User: The target is UPF0235 protein DAMO_2978: MILVRQEGAAASFRVRLQPKASREAIDGEVDGVLRLRVNAPPVEGQANDACLRLLAKTLDLPISRLGIVAGQQARVKTIRVTDASADLLRTALNNLLEHPHD

The starting nanobody is: QVQLVESGGGLVQAGGSLRLSCAASGFTKRPNRMGWYRQAPGKQRELVAAITLLGYIKYADFVEGRFTISRGNAKNTVYLQMNSLSVEDTAVYYCATRRQRRDVVEKEYWGQGTQVTVSS

The predicted pose of the binder on its target:
């Protein structure tokens, strides 16, 4: 289960980012942290942009609602989603953890 | 098991309004995206409006501010308020849902549709 914190009108969660992957993917969850893989090299701006684009695509949100608020130079990053309920964000993130095998 | 039931369609004069409703049931988890599509005779089905769990809304360009989509939080219900209707809006309107798992957009579920007819 992804840990999500309500922060006023926004909600936040943590990701662990694996750069220079052969494909981009949601790679599961460990200890409440969402794991992501991106193609971009580990140059801060490129990997961070790829992280936000993957999240925007998979959460079906405009990228402008997403930001990195901590860990800009680290593999573990804190993502803030503006105008989001923590309960609804937790639901959307946990939906991403289901395997596509129906 | 999964069921989408549209209501609110009908005959209306140009310039008039209709409110469509769609109730979704049989899901084990709330669908990430719910939306309205329409299909006029001889045309391809096209998006009208969609809304996500996190409240992101997308409208087709032809809506031009005339329609408003909304979502009932507790009931997996989506609404489409349609104002300033014209003859070009005549179509069968379908409710649809999508689930996303990981980075894959999965299975679409569709209702049977509700007819909207706009007379001049």

All structures and binding changes here are computed predictions, not lab measurements.

Numbering each chain sequentially, is Leu54→Tyr with Arg101→Asn an upgrade for the binder?

Expert: No, it is a large predicted downgrade. Originally, Leu54 in CDR2 nestles among target Leu61, Leu88 and Leu89, and Arg101 in CDR3 rests on target Glu98. The edited binder cannot be placed reliably. Tyrosine may fit that leucine patch poorly, but the two edits cannot be separated here.

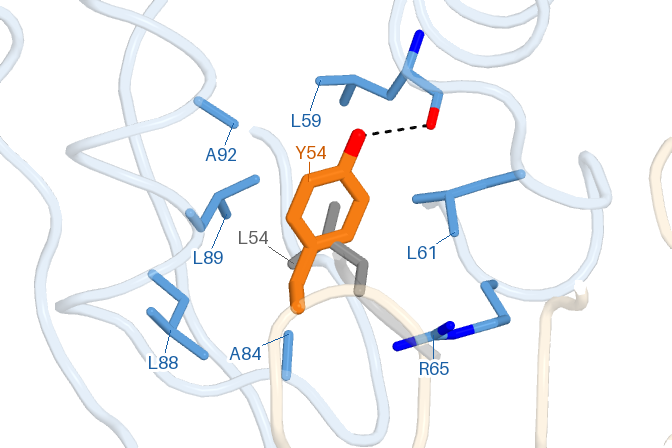
Leu54→Tyr near target Leu61, Leu88 and Leu89, with the old side chain gray, the new orange and target residues blue. Throughout, dashed lines are the polar contacts of just the one model drawn; a bond that most other predictions lack is treated as absent in the text.

User: After Gly55→Asp and Arg102→Tyr, how well does it bind?

Expert: Binding is predicted to be about as good as before. In CDR2, Asp55 grazes target Arg65, where glycine had no steady contact. In CDR3, Tyr102 still lies against target Ile26 but loses arginine's backbone hydrogen bond with target Leu96. Neither edit is kept.

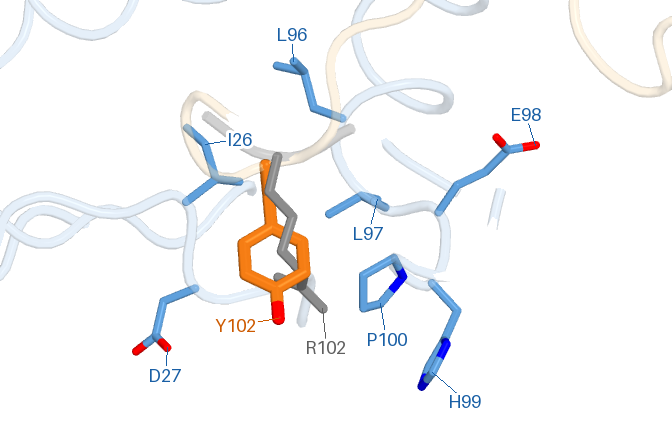
Arg102→Tyr near target Ile26, Leu96 and Leu97.

User: What's the binding outcome of Leu54→Gln?

Expert: A large predicted reduction, again with no reliable placement. This edit stands alone, suggesting that a polar amide cannot replace a hydrocarbon side chain among the target's leucines. The starting design remains the best so far.

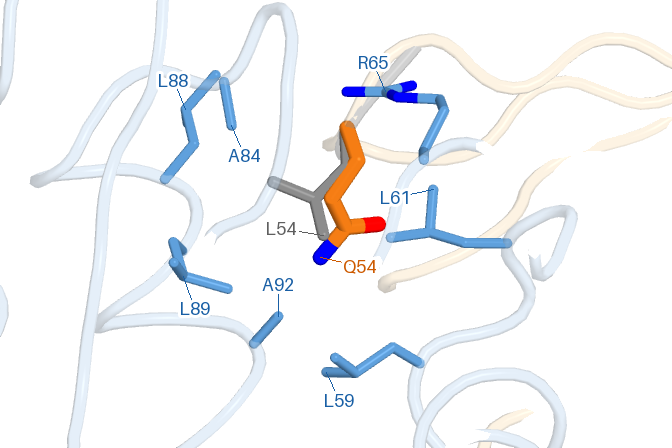
Leu54→Gln, laid onto the earlier pose, near target Leu61, Leu88 and Leu89.

User: What happens to affinity with Thr52→Asn?

Expert: Predicted affinity rises. Thr52 in CDR2 simply leans on target Asp60, whereas asparagine hydrogen-bonds to the backbone of target Leu59 and Asp60, probably because its amide reaches farther. Binder Gln100 also meets target Thr58, though binder Leu54 loses a backbone hydrogen bond to target Arg65. The edit is carried forward.

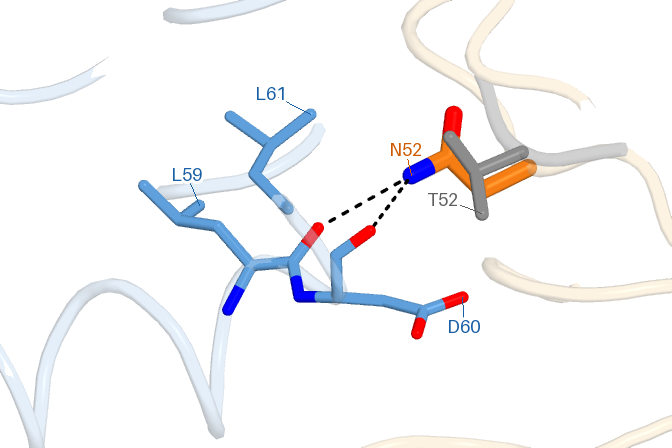
Thr52→Asn near target Leu59, Asp60 and Leu61.

User: Before I order Gly55→Arg, does it hurt binding?

Expert: No, it is predicted to help. Glycine makes no lasting contact, while arginine lies against target Leu88, and neighboring binder Leu54 now reaches target Leu59. Arginine's hydrocarbon stem plausibly covers more of the leucine patch. This becomes the best design so far.

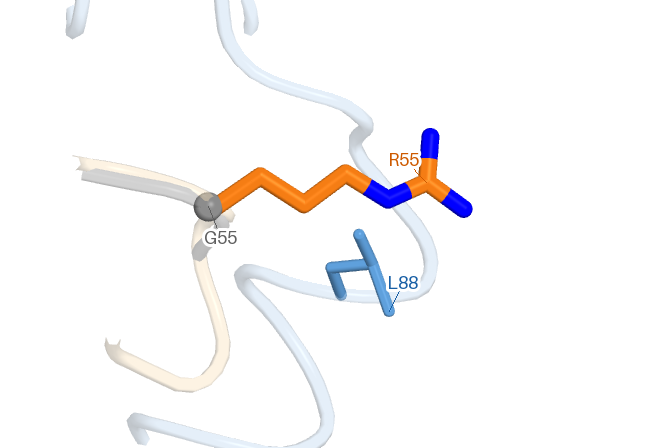
Gly55→Arg beside target Leu88.

User: Do Asn32→Lys and Arg99→Leu give stronger binding than the best design so far?

Expert: Yes, stronger binding is predicted. In CDR1, Asn32 only brushes target Asn95, but the longer lysine hydrogen-bonds to the backbone of target Lys57 and rests against target Asp60, whose charge should suit it. In CDR3, Leu99 gives up arginine's salt bridge with target Glu98 and finds no steady partner. Other contacts shift too, with binder Arg102 reaching target Leu97. Both edits are kept, and neither can be credited alone.

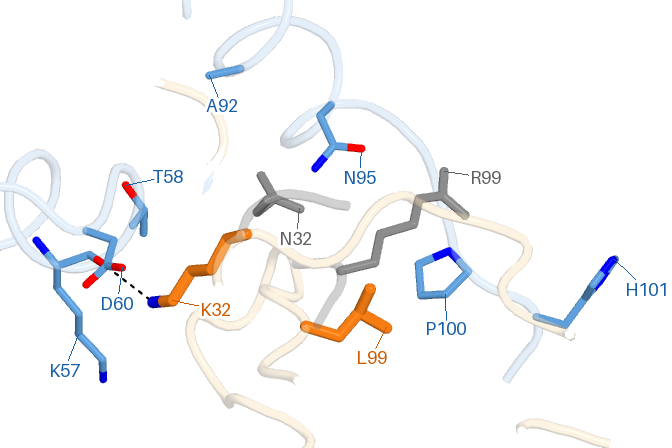
Asn32→Lys and Arg99→Leu with target Lys57, Asp60 and Asn95.

User: Is Arg102→Gly an upgrade?

Expert: No, it is a steep predicted downgrade. Arg102 now sits against target Ile26 and Leu97 and hydrogen-bonds to the latter's backbone. Glycine retains only a backbone-to-backbone hydrogen bond with Ile26, and binder Val104 loses contacts too. The long side chain appears to anchor CDR3, and it stays.

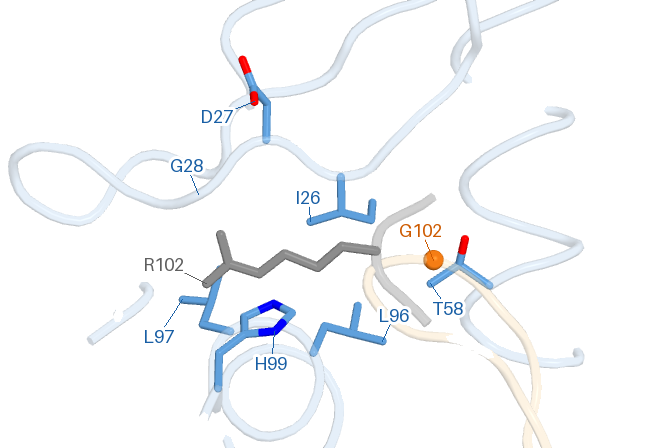
Arg102→Gly near target Ile26 and Leu97.

User: After Lys29→His, how well does the nanobody bind?

Expert: About as well as before, by prediction. Lys29 in CDR1 touches target Asn95 and hydrogen-bonds to its backbone. Histidine still touches Asn95 but exchanges the hydrogen bond for contact with target His99, apparently an even trade. Lysine stays.

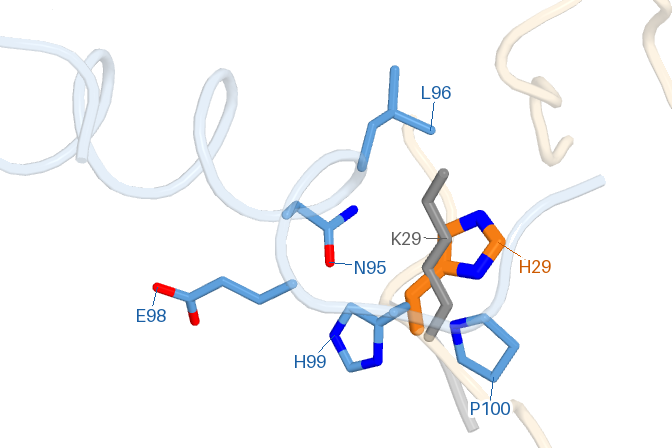
Lys29→His near target Asn95 and His99.

User: What's the binding outcome of Glu106→Trp?

Expert: A sharp predicted reduction. Either side chain at this CDR3 position contacts target Lys57, but tryptophan is bulky and lacks the complementary negative charge. It may also displace the loop, since binder Gln100 leaves target Thr58 and binder Arg102 loses its backbone bond with target Ile26. The edit is dropped.

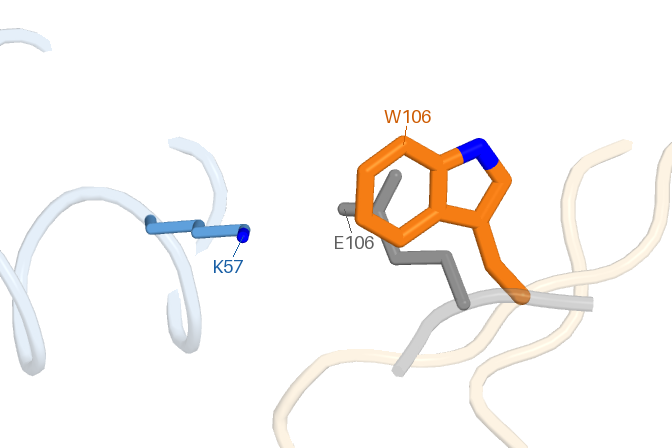
Glu106→Trp beside target Lys57.

User: What happens to affinity when Arg30→Pro is introduced?

Expert: Modelled affinity falls steeply, so arginine stays. The backbone of Arg30 in CDR1 hydrogen-bonds to target Asn95, which proline hardly reaches. Proline has no backbone NH and restricts loop shape, and either could explain the loss.

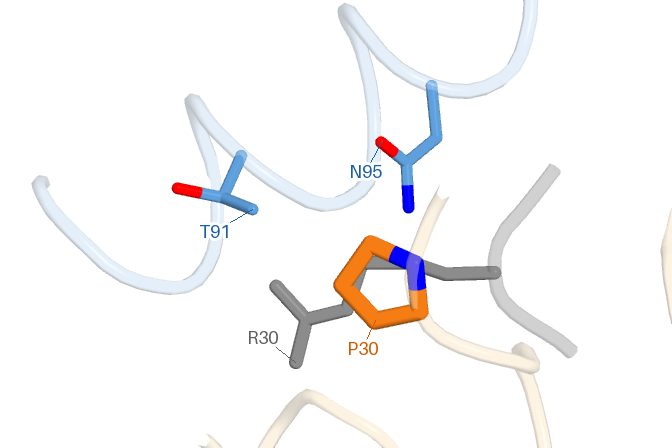
Arg30→Pro near target Thr91 and Asn95.

User: Before Arg102→Val goes on the order sheet, does it hurt binding?

Expert: Yes, predicted binding suffers badly. Valine holds none of arginine's contacts with target Ile26 and Leu97. Although hydrophobic like them, it is probably too short, whereas the larger tyrosine reached Ile26 in an earlier design. Arginine is retained.

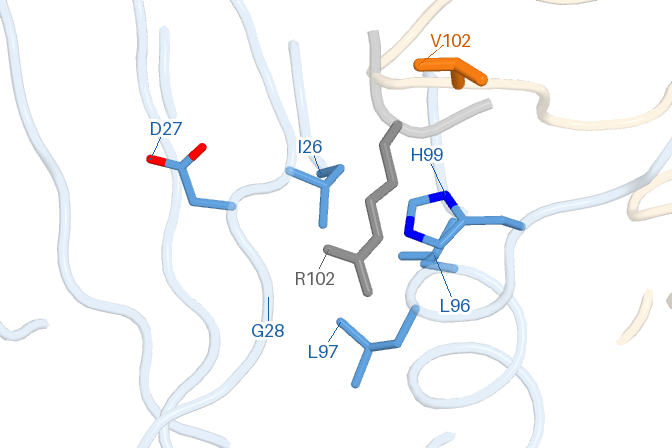
Arg102→Val near target Ile26 and Leu97.

User: Do Arg33→Tyr and Tyr56→Asp bring stronger binding than the best design so far?

Expert: No, predicted binding weakens. In CDR1, Tyr33 only skims target Asp60, losing arginine's salt bridge. In CDR2, Asp56 gains a salt bridge with target Arg65 but gives up the ring's packing against target Leu61 and Pro62. Either loss could be responsible, and neither edit is kept.

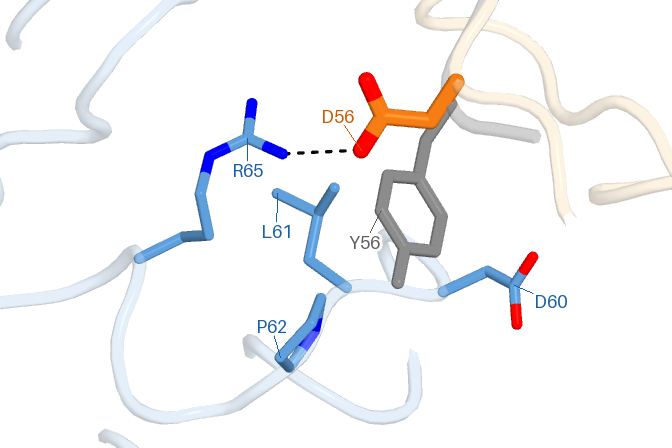
Tyr56→Asp near target Leu61, Pro62 and Arg65.

User: Is Leu54→Ile an upgrade?

Expert: No, the prediction is more of a sidegrade. Isoleucine keeps leucine's contacts with target Leu61, Leu88 and Leu89, though not Leu59 or Ala92. An aliphatic side chain of the same size seems sufficient. Leucine stays.

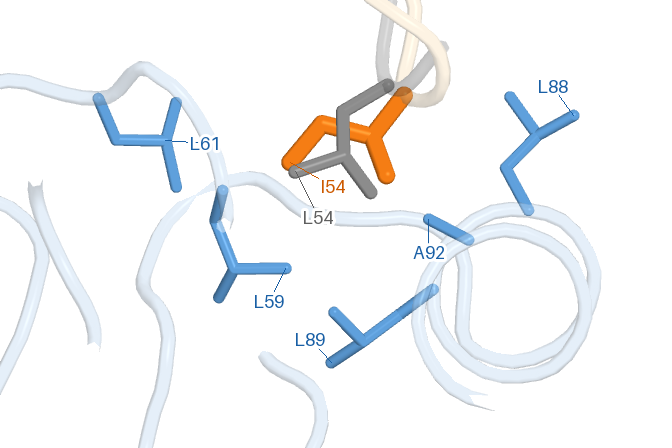
Leu54→Ile among target Leu61, Leu88 and Leu89.

User: After Asn52→Thr, how well does it bind?

Expert: It is expected to bind far less well. Threonine still touches target Asp60, but the hydrogen bonds to the backbone of target Leu59 and Asp60 vanish, and binder Arg33 and Arg102 lose contacts. This reversal supports the amide's importance, so asparagine remains.

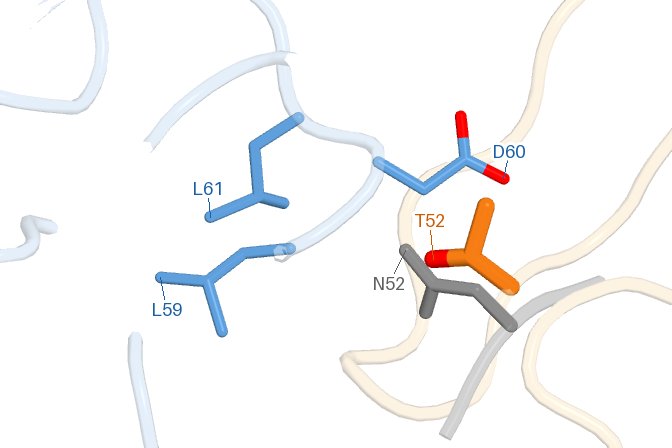
Asn52→Thr near target Leu59 and Asp60.

User: What's the binding outcome of Thr28→Ser?

Expert: No meaningful shift is predicted. Thr28 in CDR1 has no steady partner, while serine meets His101 near the target's C-terminus. That peripheral contact seems to add little, and the edit is not kept.

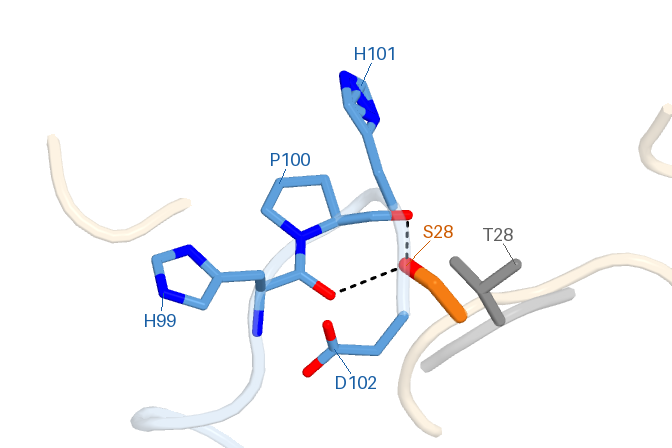
Thr28→Ser near target Pro100 and His101.

User: What happens to affinity with Leu54→Phe?

Expert: Predicted affinity falls sharply. Phenylalanine touches the same target residues as leucine, so its own contacts do not explain this. The larger ring may nudge the binder out of position, as binder Asn52 and Arg102 lose hydrogen bonds to target Leu59 and Leu97, respectively. Leucine is retained.

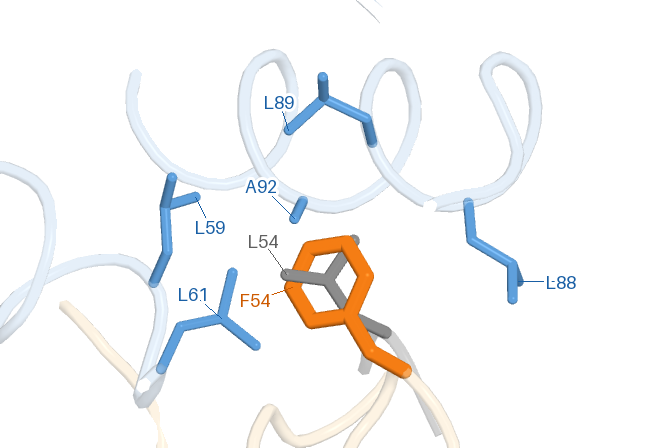
Leu54→Phe among target Leu59, Leu61, Leu88, Leu89 and Ala92.

User: Before I order Lys32→Asn with Leu99→Asp, does the pair hurt binding?

Expert: Yes, computed binding suffers greatly. Asn32 loses lysine's hydrogen bond to target Lys57 and only grazes target Thr58, Leu59 and Asp60, while binder Val104 loses its hold on target Glu24 and Lys57. Binder position 99 has no steady contact either way. That points toward position 32, though the new charge at 99 could also matter. Both edits are dropped.

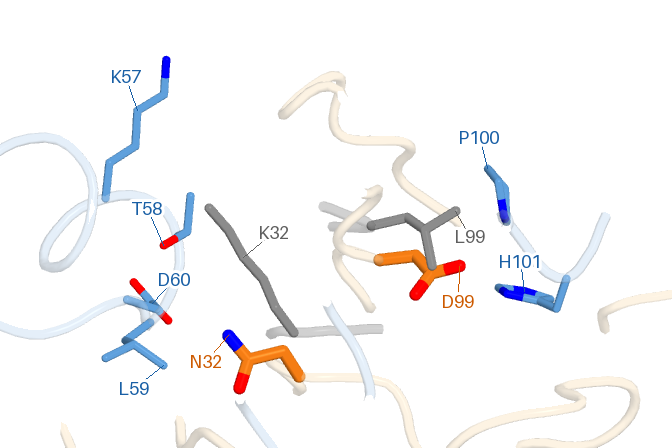
Lys32→Asn and Leu99→Asp with target Lys57, Thr58, Leu59 and Asp60.

User: Which design is best overall, and what does this target want?

Expert: The design carrying Asn32→Lys, Thr52→Asn, Gly55→Arg and Arg99→Leu has a confidently modelled interface and is predicted to bind far better than the start: QVQLVESGGGLVQAGGSLRLSCAASGFTKRPKRMGWYRQAPGKQRELVAAINLLRYIKYADFVEGRFTISRGNAKNTVYLQMNSLSVEDTAVYYCATRLQRRDVVEKEYWGQGTQVTVSS

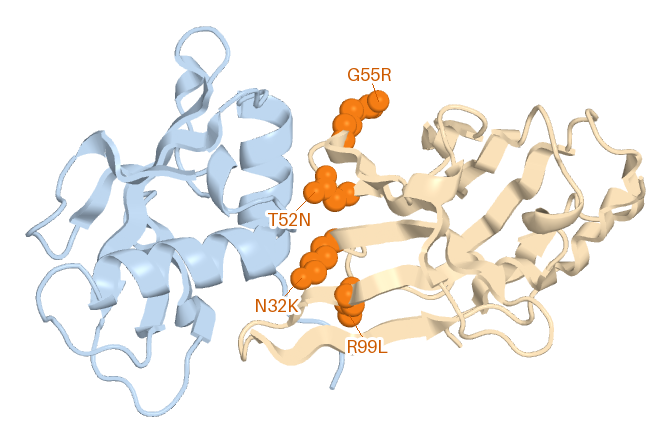
The final complex, with the target pale blue, the binder pale orange and side chains that differ from the start as orange spheres.

The predictions favor leucine or isoleucine at binder position 54, facing the target's leucine patch, with Arg55 and Tyr56 alongside. Around target Lys57 to Asp60, they favor an amide at binder position 52 to bond with the backbone. Positive side chains at 32 and 33 also seem to suit that stretch, though this evidence comes from paired edits. In CDR3, they favor a long side chain at 102 to reach target Ile26 and Leu97, and glutamate over tryptophan at 106, beside target Lys57.

They argue against polar or aromatic residues at binder position 54, small ones at 102, threonine at 52 and proline at 30. Binder positions 28 and 29 appear more forgiving.